Scientist: The target is a carboxymuconolactone decarboxylase-like domain-containing protein from Alphaproteobacteria, possibly just one domain of it: MIRKFLRSKARKMGQHYNYDVSYMHGLIDISPAAAIGLGRLPQFYKYRGPAAGQAAWTGALLASTLEGDCGPCAQLVVDMALEGGADPASLQACAEGRPQEAGVTGLGFRFAMMAITGDPRADDLRREIESAFGKKAAVSCAFAAASGRIYPVLKRGLGHGQACQRLDFGGKVVKLAA

The starting design is an antibody Fv, numbered sequentially along each chain: VH: QVQLQESGAEVMKPGASVKISCKATGYTFTGYFIEWMKQRPGGGLEYIGEIDPGEGITYYNEKFKGKATFTADTSSNTAYMQLSSLTSEDSAVYYCARLSNKEGYWGQGTTLTVSS VL: DIELTQSPATLSVTPGDSVSLSCRASQSISAKLHWYQQKSHEPPRLLIKYASILQSGIPSRFSGSGSGTDFTLSINSVETEDFGMYFCGQESIGTITFGGGTKLEIK

A model of the two together, with the target as the first chain:
């Protein structure tokens, strides 16, 4: 009963985003409790700031997900961002290593890169996000930076890893260096 | 190569029931929801509901509860919609579809005419 | 439940005219709005997703704009092949909502 519901929800999400959810079905078989926990993870890292700052959160989540090197994971982040109104060109610039050209999205992307690597310059970028969009936006970006990489790591740990070689930004396909 | 093929046009009397089929080919049937739509002449599309053929779970638009019933036969890769207690308001073209944030796949439509 | 209201119901134009079709959502849906074209006796065809992203193979004379509650499909220099029905649709995980449609017809 609970497993049927969880599989149906995974299937609906996978259908909507053309995303392979086979690792979720495997997890549901092994531990419905773990699958429920995974399904709640978006509530942990969701954006909590004003609308103007959401692009920074998106950039942070994308940076963290790309750090994990999972093509399908990164593509899911891009597709969800586009669904939320994100600028395809800003996402593309970030993924191609030009976050400086990506405005607010690039600010969040650069912040997350520095937070992930332990670079103390993250403090300057956090303060910039706080100044422009408030503390809730900055906190949200930190949660995104911590969380995007969870999916790639989890999938590799479960034997479902797949490197990121290509991303599609609303019809513009970009090949990424390994 | 994804294709959804619906059953042929139906002419029915008020009070009857009809069952429209949607045969899926070119993909794993149990991996995707099938959505059902109604379109009256000159009118817009109405979402009737959907079925997950893999789990047999259904969702109905409140307007169509008690009117429409979805089933699926995984051995024949065919989804079905039954419409009961037909009235002239049920005269429409009915579509099955497999939709996503990419290009959707639609059946060719089944025309239902309810007349006395 | 989200309602999508399209206007006008019918738009009569001459080939070469530029037109705008409106879709209004009953509450904010961000950019989660798609535009479809439907020719007679055919199922709908996706033109634009997420308000403004033109789909592959769709002519560049089509464009979309808007966010929140107000969305516009624009056709620059209508061609004879463009006549037909146009629907806006909103997708979210678990539900799909369509507008009532705008008929684009020759004057």
């Amino acid at each position: 009963m609970i497993r049927k519901f969880l599989r149906s929800k995974a299937r609906k999400m996978g259908q909507h985003y053309n995303y392979d959810v086979s690792y979720m079905h495997g997890l549901i078989d092994i531990s419905p409790a773990a699958a429920i926990g995974l399904g709640r993870l978006p509530q942990f890292y969701k954006y909590r700031g004003p609308a103007a700052g959401q692009a920074a959160w998106t950039g942070a989540l994308l940076a963290s997900t790309l750090e994990g090197d999972c093509g399908p994971c990164a593509q899911l982040v891009v597709d969800m961002a586009l669904e939320g109104g994100a600028d395809p060109a800003s996402l593309q610039a970030c993924a191609e290593g030009r976050p400086q050209e990506a405005g607010v999205t690039g600010l969040g992307f650069r912040f997350a890169m520095m937070a992930i690597t332990g670079d103390p310059r993250a403090d300057d970028l956090r303060r910039e996000i706080e100044s422009a969009f408030g503390k809730k936006a900055a906190v949200s970006c930190a949660f995104a930076a911590a969380s995007g990489r969870i999916y790639p790591v989890l999938k590799r740990g479960l034997g479902h890893g797949q490197a990121c070689q290509r991303l599609d930004f609303g019809g513009k396909v970009v090949k990424l260096a390994a | 190569q994804v294709q959804l093929q619906e059953s042929g046009a139906e002419v029915m009397k008020p009070g009857a029931s009809v069952k429209i089929s949607c045969k899926a080919t070119g993909y794993t049937f149990t991996g995707y929801f099938i959505e059902w739509m109604k379109q009256r002449p000159g009118g817009g599309l109405e979402y009737i509901g959907e079925i997950d053929p893999g789990e047999g779970i259904t969702y109905y638009n409140e307007k169509f509860k008690g009117k429409a019933t979805f089933t699926a036969d995984t051995s024949s890769n065919t989804a079905y919609m039954q419409l009961s207690s037909l009235t002239s308001e049920d005269s429409a073209v009915y579509y099955c579809a497999r939709l996503s944030n990419k290009e959707g796949y639609w059946g060719q439509g089944t025309t239902l005419t309810v007349s006395s | 439940d989200i309602e999508l209201t399209q206007s006008p119901a019918t738009l009569s134009v001459t080939p070469g005219d530029s037109v705008s079709l409106s879709c209004r959502a009953s509450q904010s849906i961000s950019a989660k709005l798609h535009w479809y074209q439907q020719k007679s006796h055919e199922p709908p065809r996706l033109l634009i997703k997420y308000a403004s992203i033109l789909q592959s193979g769709i002519p560049s004379r089509f464009s979309g704009s808007g966010s929140g509650t107000d969305f516009t499909l624009s056709i620059n220099s209508v061609e004879t092949e463009d006549f037909g029905m146009y629907f806006c649709g909103q997708e979210s995980i678990g539900t799909i909502t369509f507008g009532g449609g705008t008929k684009l017809e020759i004057k």

How does it sit?

Colleague: The structures and binding effects here are all computed from models, not measured. The heavy chain grips a target helix bearing Arg11, Lys12, Gln15 and His16. Heavy Asp52 and Glu55 form salt bridges with Arg11, and heavy Glu35 and Glu50 with Lys12. The light chain reaches His16 too, and covers a second patch around target Leu82 and Glu83.

Scientist: What happens with heavy Phe33 to Ile?

Colleague: This CDR-H1 ring lies against target Arg11 and Lys12, while its backbone hydrogen-bonds to Gln15. Predicted binding is essentially unchanged, so the starting design stays. Ile keeps the Lys12 packing and the backbone bond but loses Arg11, and heavy Glu35 loses its salt bridge. A ring seems dispensable here.

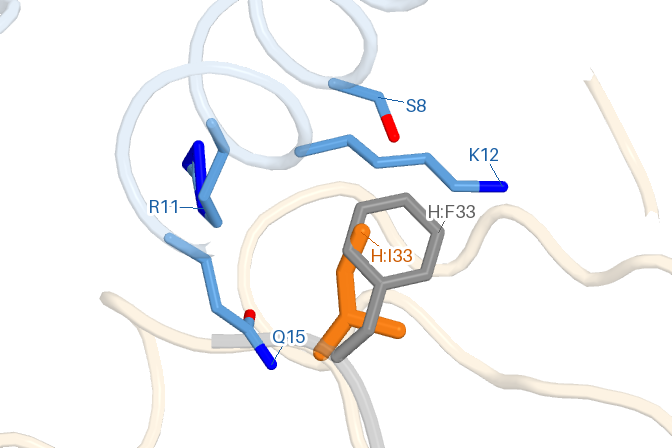
Heavy Phe33 to Ile, with the old side chain gray, the new one orange, and target Ser8, Arg11, Lys12 and Gln15 blue. Here and below, any dashes link polar atoms that lie close in one sampled model; the description keeps to bonds found in a majority of the models.

Scientist: And light Ser30 to Gly with light Gly94 to Ser?

Colleague: Ser30 grazes target Glu83 and Gly84, and Gly94 grazes Lys12. Computed binding goes down. Gly30 has no steady contact, Ser94 stays marginal, and heavy Asn101 stops packing against target His16 and Tyr17. Moving glycines may alter loop flexibility, but neither mutation can be singled out.

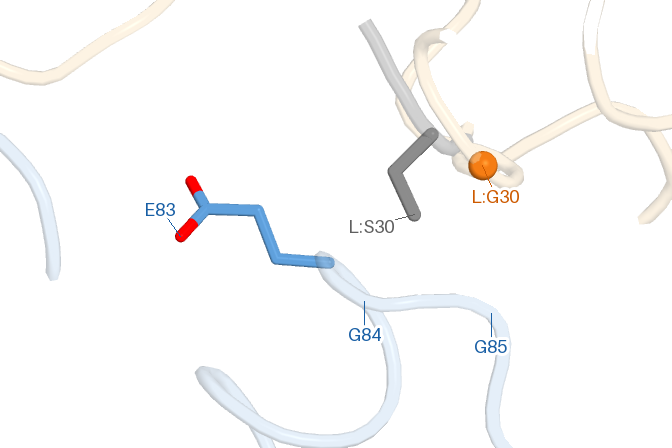
Light Ser30 to Gly, near target Glu83, Gly84 and Gly85.

Scientist: What about heavy Phe33 to Tyr together with heavy Asp52 to Glu?

Colleague: Phe33 covers target Arg11 and Lys12. Asp52, in CDR-H2, hydrogen-bonds to Ser8 and both packs and pairs with Arg11. Predicted binding is weaker. Glu52 keeps only the salt bridge, Tyr33 no longer packs on Arg11, and heavy Glu35 and Glu55 lose contact with Lys12 and Ser8, respectively. The longer acid may fit poorly, though Tyr could also contribute.

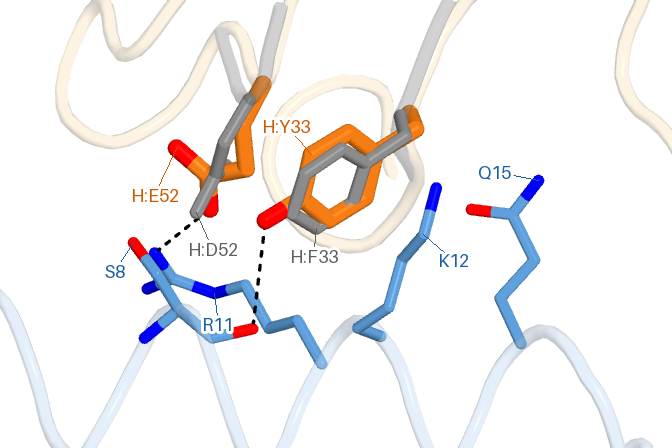
Heavy Phe33 to Tyr and Asp52 to Glu, with target Ser8, Arg11, Lys12 and Gln15.

Scientist: Suppose heavy Phe33 goes to Glu, and light Tyr50 to Thr?

Colleague: That replaces the ring on target Arg11 and Lys12, and the CDR-L2 ring on Leu82 and Glu83. This variant is far less likely to bind, by the model. It has no reliable placement, so there are no contacts to interpret. Losing packing at both patches, or crowding another acid among the heavy chain's own, might be responsible.

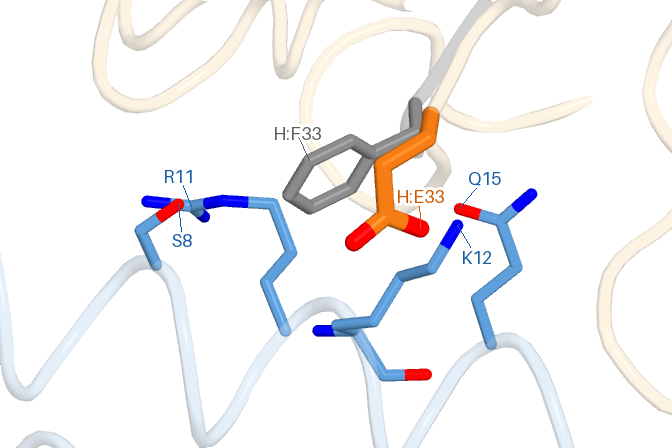
Heavy Phe33 to Glu, laid onto the earlier design's pose beside target Ser8, Arg11, Lys12 and Gln15.

Scientist: How does heavy Phe33 to Val fare alongside heavy Arg98 to Thr?

Colleague: Phe33 rests on target Arg11 and Lys12, whereas Arg98, at the base of CDR-H3, only brushes Gln15. Computed binding drops sharply. Again, no convincing complex emerges. Val may be too small where Ile suffices, or Arg98 may support the loop's shape, as it often does in antibodies.

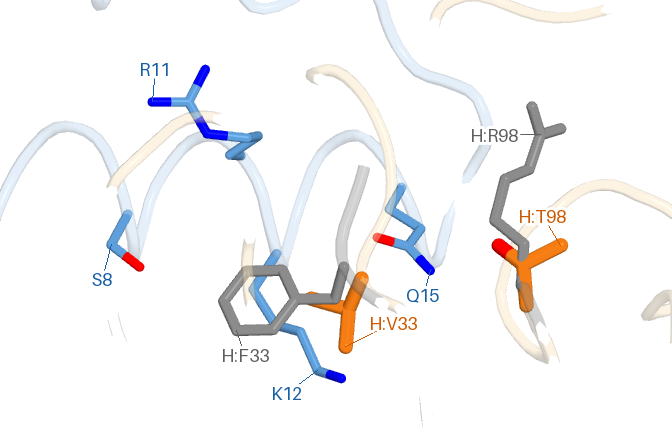
Heavy Phe33 to Val and Arg98 to Thr, laid onto the earlier design's pose near target Ser8, Arg11, Lys12 and Gln15.

Scientist: And heavy Tyr32 to Gln?

Colleague: Tyr32, in CDR-H1, packs against target Gln15. Predicted binding is greatly reduced. The model cannot dock the variant with confidence, and this time a single mutation is responsible. The flat ring probably offers Gln15 a surface, or braces the loop, in a way that a flexible amide cannot.

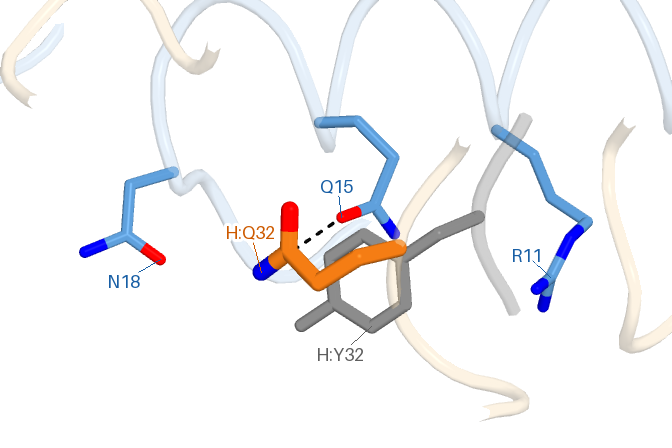
Heavy Tyr32 to Gln, with target Arg11, Gln15 and Asn18.

Scientist: What comes of light Ala31 to Thr plus light Ile53 to Val?

Colleague: Ala31 skims target Glu83 and Gly85, and Ile53 packs on Leu82 and Gly170. Computed binding holds about level, leaving the starting design as the best design so far. Thr31 packs on Gly85 and hydrogen-bonds to its backbone, while the shorter Val53 loses Leu82. The gain and loss may cancel.

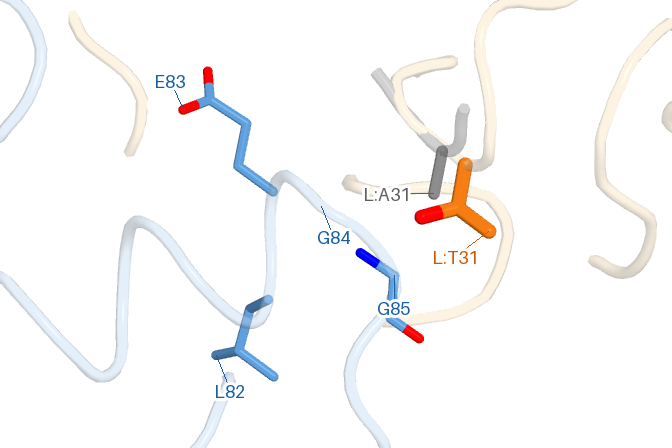
Light Ala31 to Thr, beside target Leu82, Glu83, Gly84 and Gly85.

Scientist: What about heavy Glu35 to Gln?

Colleague: Glu35, in CDR-H1, makes a salt bridge with target Lys12. Predicted binding is stronger, and this becomes the best design so far. Gln35 only grazes Lys12 and Gln15, so new contacts don't explain it. Heavy Glu50 already pairs with Lys12, and a second acid may cost more to shield from water than its salt bridge repays.

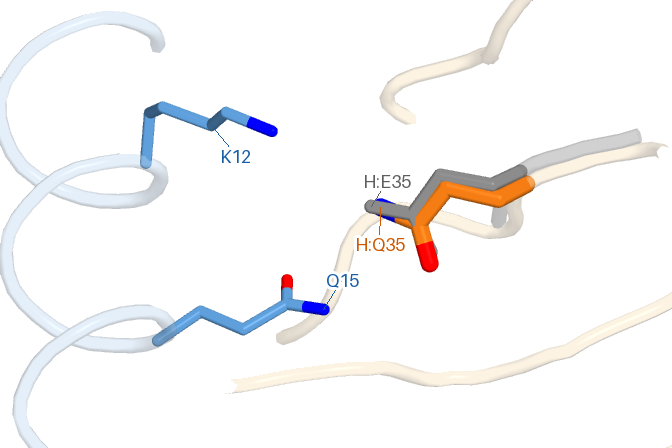
Heavy Glu35 to Gln, with target Lys12 and Gln15.

Scientist: Keeping Gln35, what do heavy Asn101 to Ser and light Glu91 to Ile do?

Colleague: Asn101, in CDR-H3, packs on target His16 and Tyr17 and makes a backbone-to-backbone hydrogen bond with His16. Glu91, in CDR-L3, packs on His16 and hydrogen-bonds to it. Computed binding goes up, and both mutations join the best design so far.

Ser101 loses Tyr17 but keeps its hold on His16 and adds a hydrogen bond to that residue's backbone. Ile91 just brushes His16 and Glu83. Elsewhere, heavy Lys102 reaches target Asp79, heavy Glu103 hydrogen-bonds to Asn18, and light Ala31 bonds to Glu83 through their backbones. A smaller residue at 101 and one less acid near Glu83 may let the loops settle closer, but the credit cannot be divided.

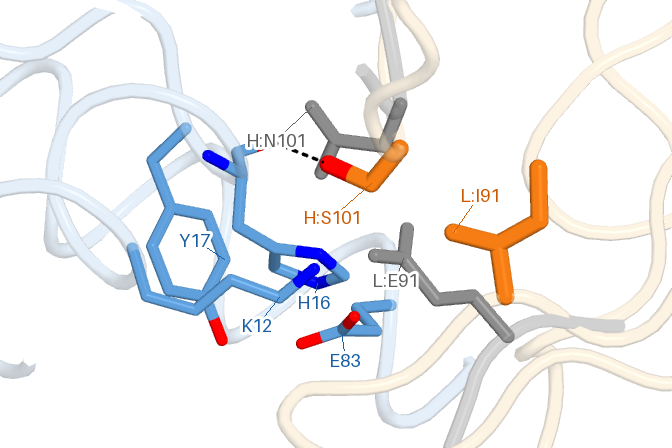
Heavy Asn101 to Ser and light Glu91 to Ile, with target Lys12, His16, Tyr17 and Glu83.

Scientist: From there, what about light Ser30 to Tyr?

Colleague: Ser30, in CDR-L1, now rests against target Gly84. Predicted binding barely moves, so Ser stays. Tyr touches the same glycine and nothing new, suggesting that its extra bulk goes unused.

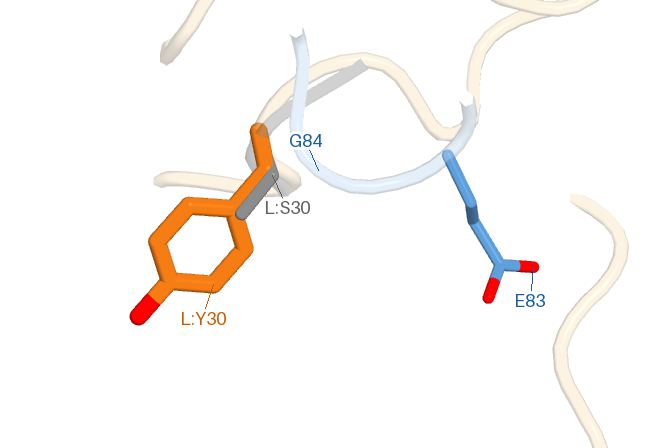
Light Ser30 to Tyr, near target Glu83 and Gly84.

Scientist: And heavy Glu103 to Asp?

Colleague: Glu103, in CDR-H3, hydrogen-bonds to target Asn18. The variant is about as likely to bind, by the model, and Glu is retained. Asp makes the same bond, so either length apparently reaches.

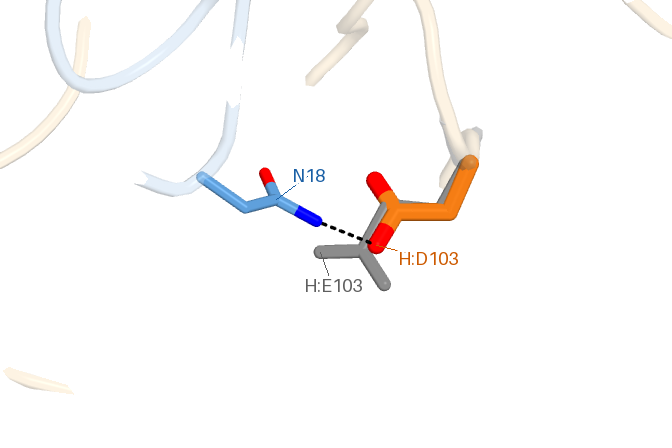
Heavy Glu103 to Asp, with target Asn18.

Scientist: What if light Ser30 to Tyr is paired with light Ile93 to Leu?

Colleague: Ser30 lies on target Gly84, and Ile93, in CDR-L3, now packs on Met13 and His16. Computed binding stays much the same, and neither mutation is kept. Tyr30 still meets Gly84, and Leu93 adds Lys12 to its contacts, but heavy Lys102 and Glu103 let go of Asn18.

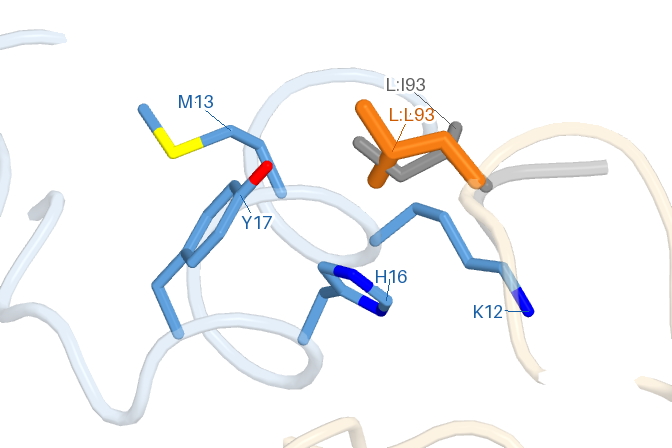
Light Ile93 to Leu in the paired variant, with target Lys12, Met13, His16 and Tyr17.

Scientist: And light Ile93 to Leu alone?

Colleague: Only the side chain on target Met13 and His16 changes. Predicted binding is again about unchanged, so Ile stays. The same exchange appears, with Lys12 gained and Asn18 lost. It therefore seems to come from Leu, and may roughly balance out.

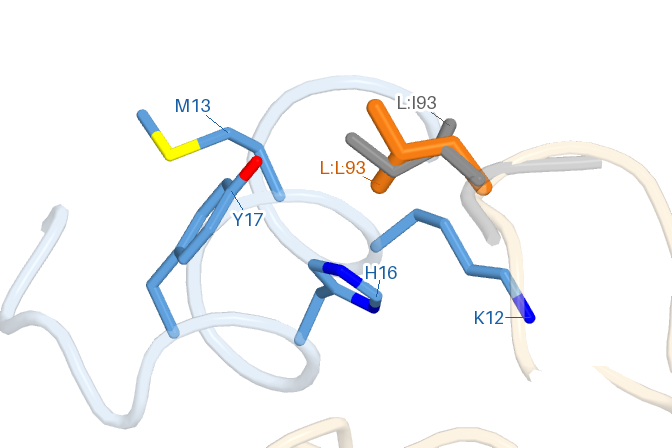
Light Ile93 to Leu alone, with target Lys12, Met13, His16 and Tyr17.

Scientist: What happens with heavy Asp52 to Tyr and light Ser30 to Thr?

Colleague: Asp52 holds target Ser8 and Arg11, and Ser30 touches Gly84. Predicted binding is much weaker. Tyr52 packs on Arg11 but loses the salt bridge and the Ser8 bond, and heavy Thr30 loses its backbone bond to Arg11. New contacts, including light Thr30 with the Glu83 backbone and heavy Tyr59 with Ser8, don't compensate. Since light position 30 tolerates Tyr, losing Asp52 is the likelier cause, though it isn't isolated.

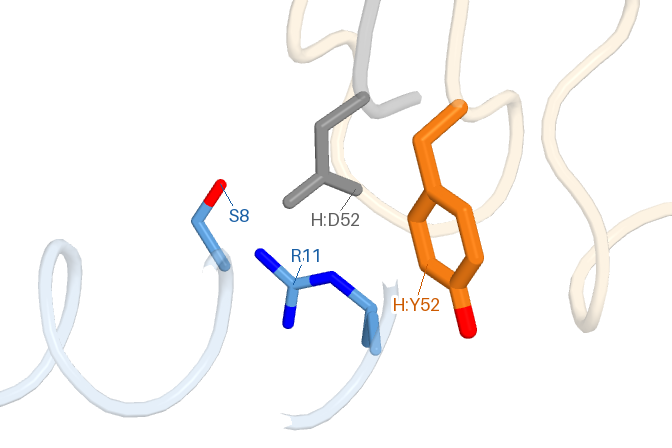
Heavy Asp52 to Tyr, with target Ser8 and Arg11.

Scientist: Which design comes out best overall?

Colleague: The one carrying heavy Glu35 to Gln, heavy Asn101 to Ser and light Glu91 to Ile. Its predicted binding is far stronger than the starting design's, and its interface is modelled with confidence.

Its sequence is: VH: QVQLQESGAEVMKPGASVKISCKATGYTFTGYFIQWMKQRPGGGLEYIGEIDPGEGITYYNEKFKGKATFTADTSSNTAYMQLSSLTSEDSAVYYCARLSSKEGYWGQGTTLTVSS VL: DIELTQSPATLSVTPGDSVSLSCRASQSISAKLHWYQQKSHEPPRLLIKYASILQSGIPSRFSGSGSGTDFTLSINSVETEDFGMYFCGQISIGTITFGGGTKLEIK

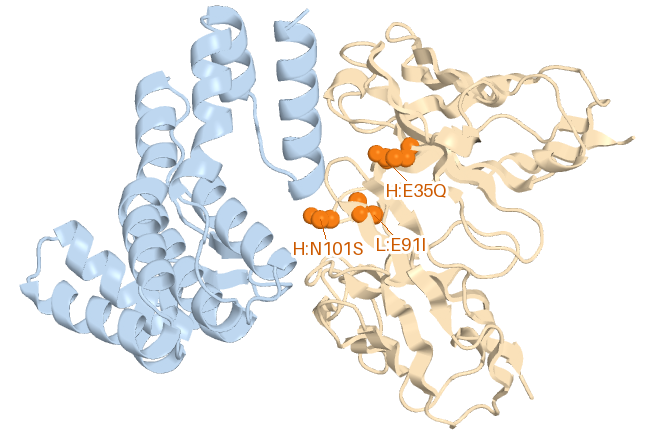
The final complex, with the target pale blue, the binder pale orange and the side chains that differ from the start as orange spheres.

Scientist: So what does this target want from a binder?

Colleague: The predictions favor acids placed precisely against its basic helix: heavy Asp52 and Glu55 at Arg11, and heavy Glu50 at Lys12, with neutral Gln at heavy 35. They favor the heavy Tyr32 ring against Gln15, and a sizeable hydrophobic side chain, Phe or Ile, at heavy 33. Around His16, they favor small, polar heavy Ser101 together with uncharged light Ile91, and Ile or Leu at light 93. In the best model, heavy Lys102 pairs with target Asp79, while light Tyr50 and Ile53 cover the Leu82 patch.

Avoid trading heavy Tyr32 for Gln. Be wary of replacing heavy Asp52, heavy Arg98 or light Tyr50, or of shifting glycines in the light loops, although those warnings all rest on paired mutations.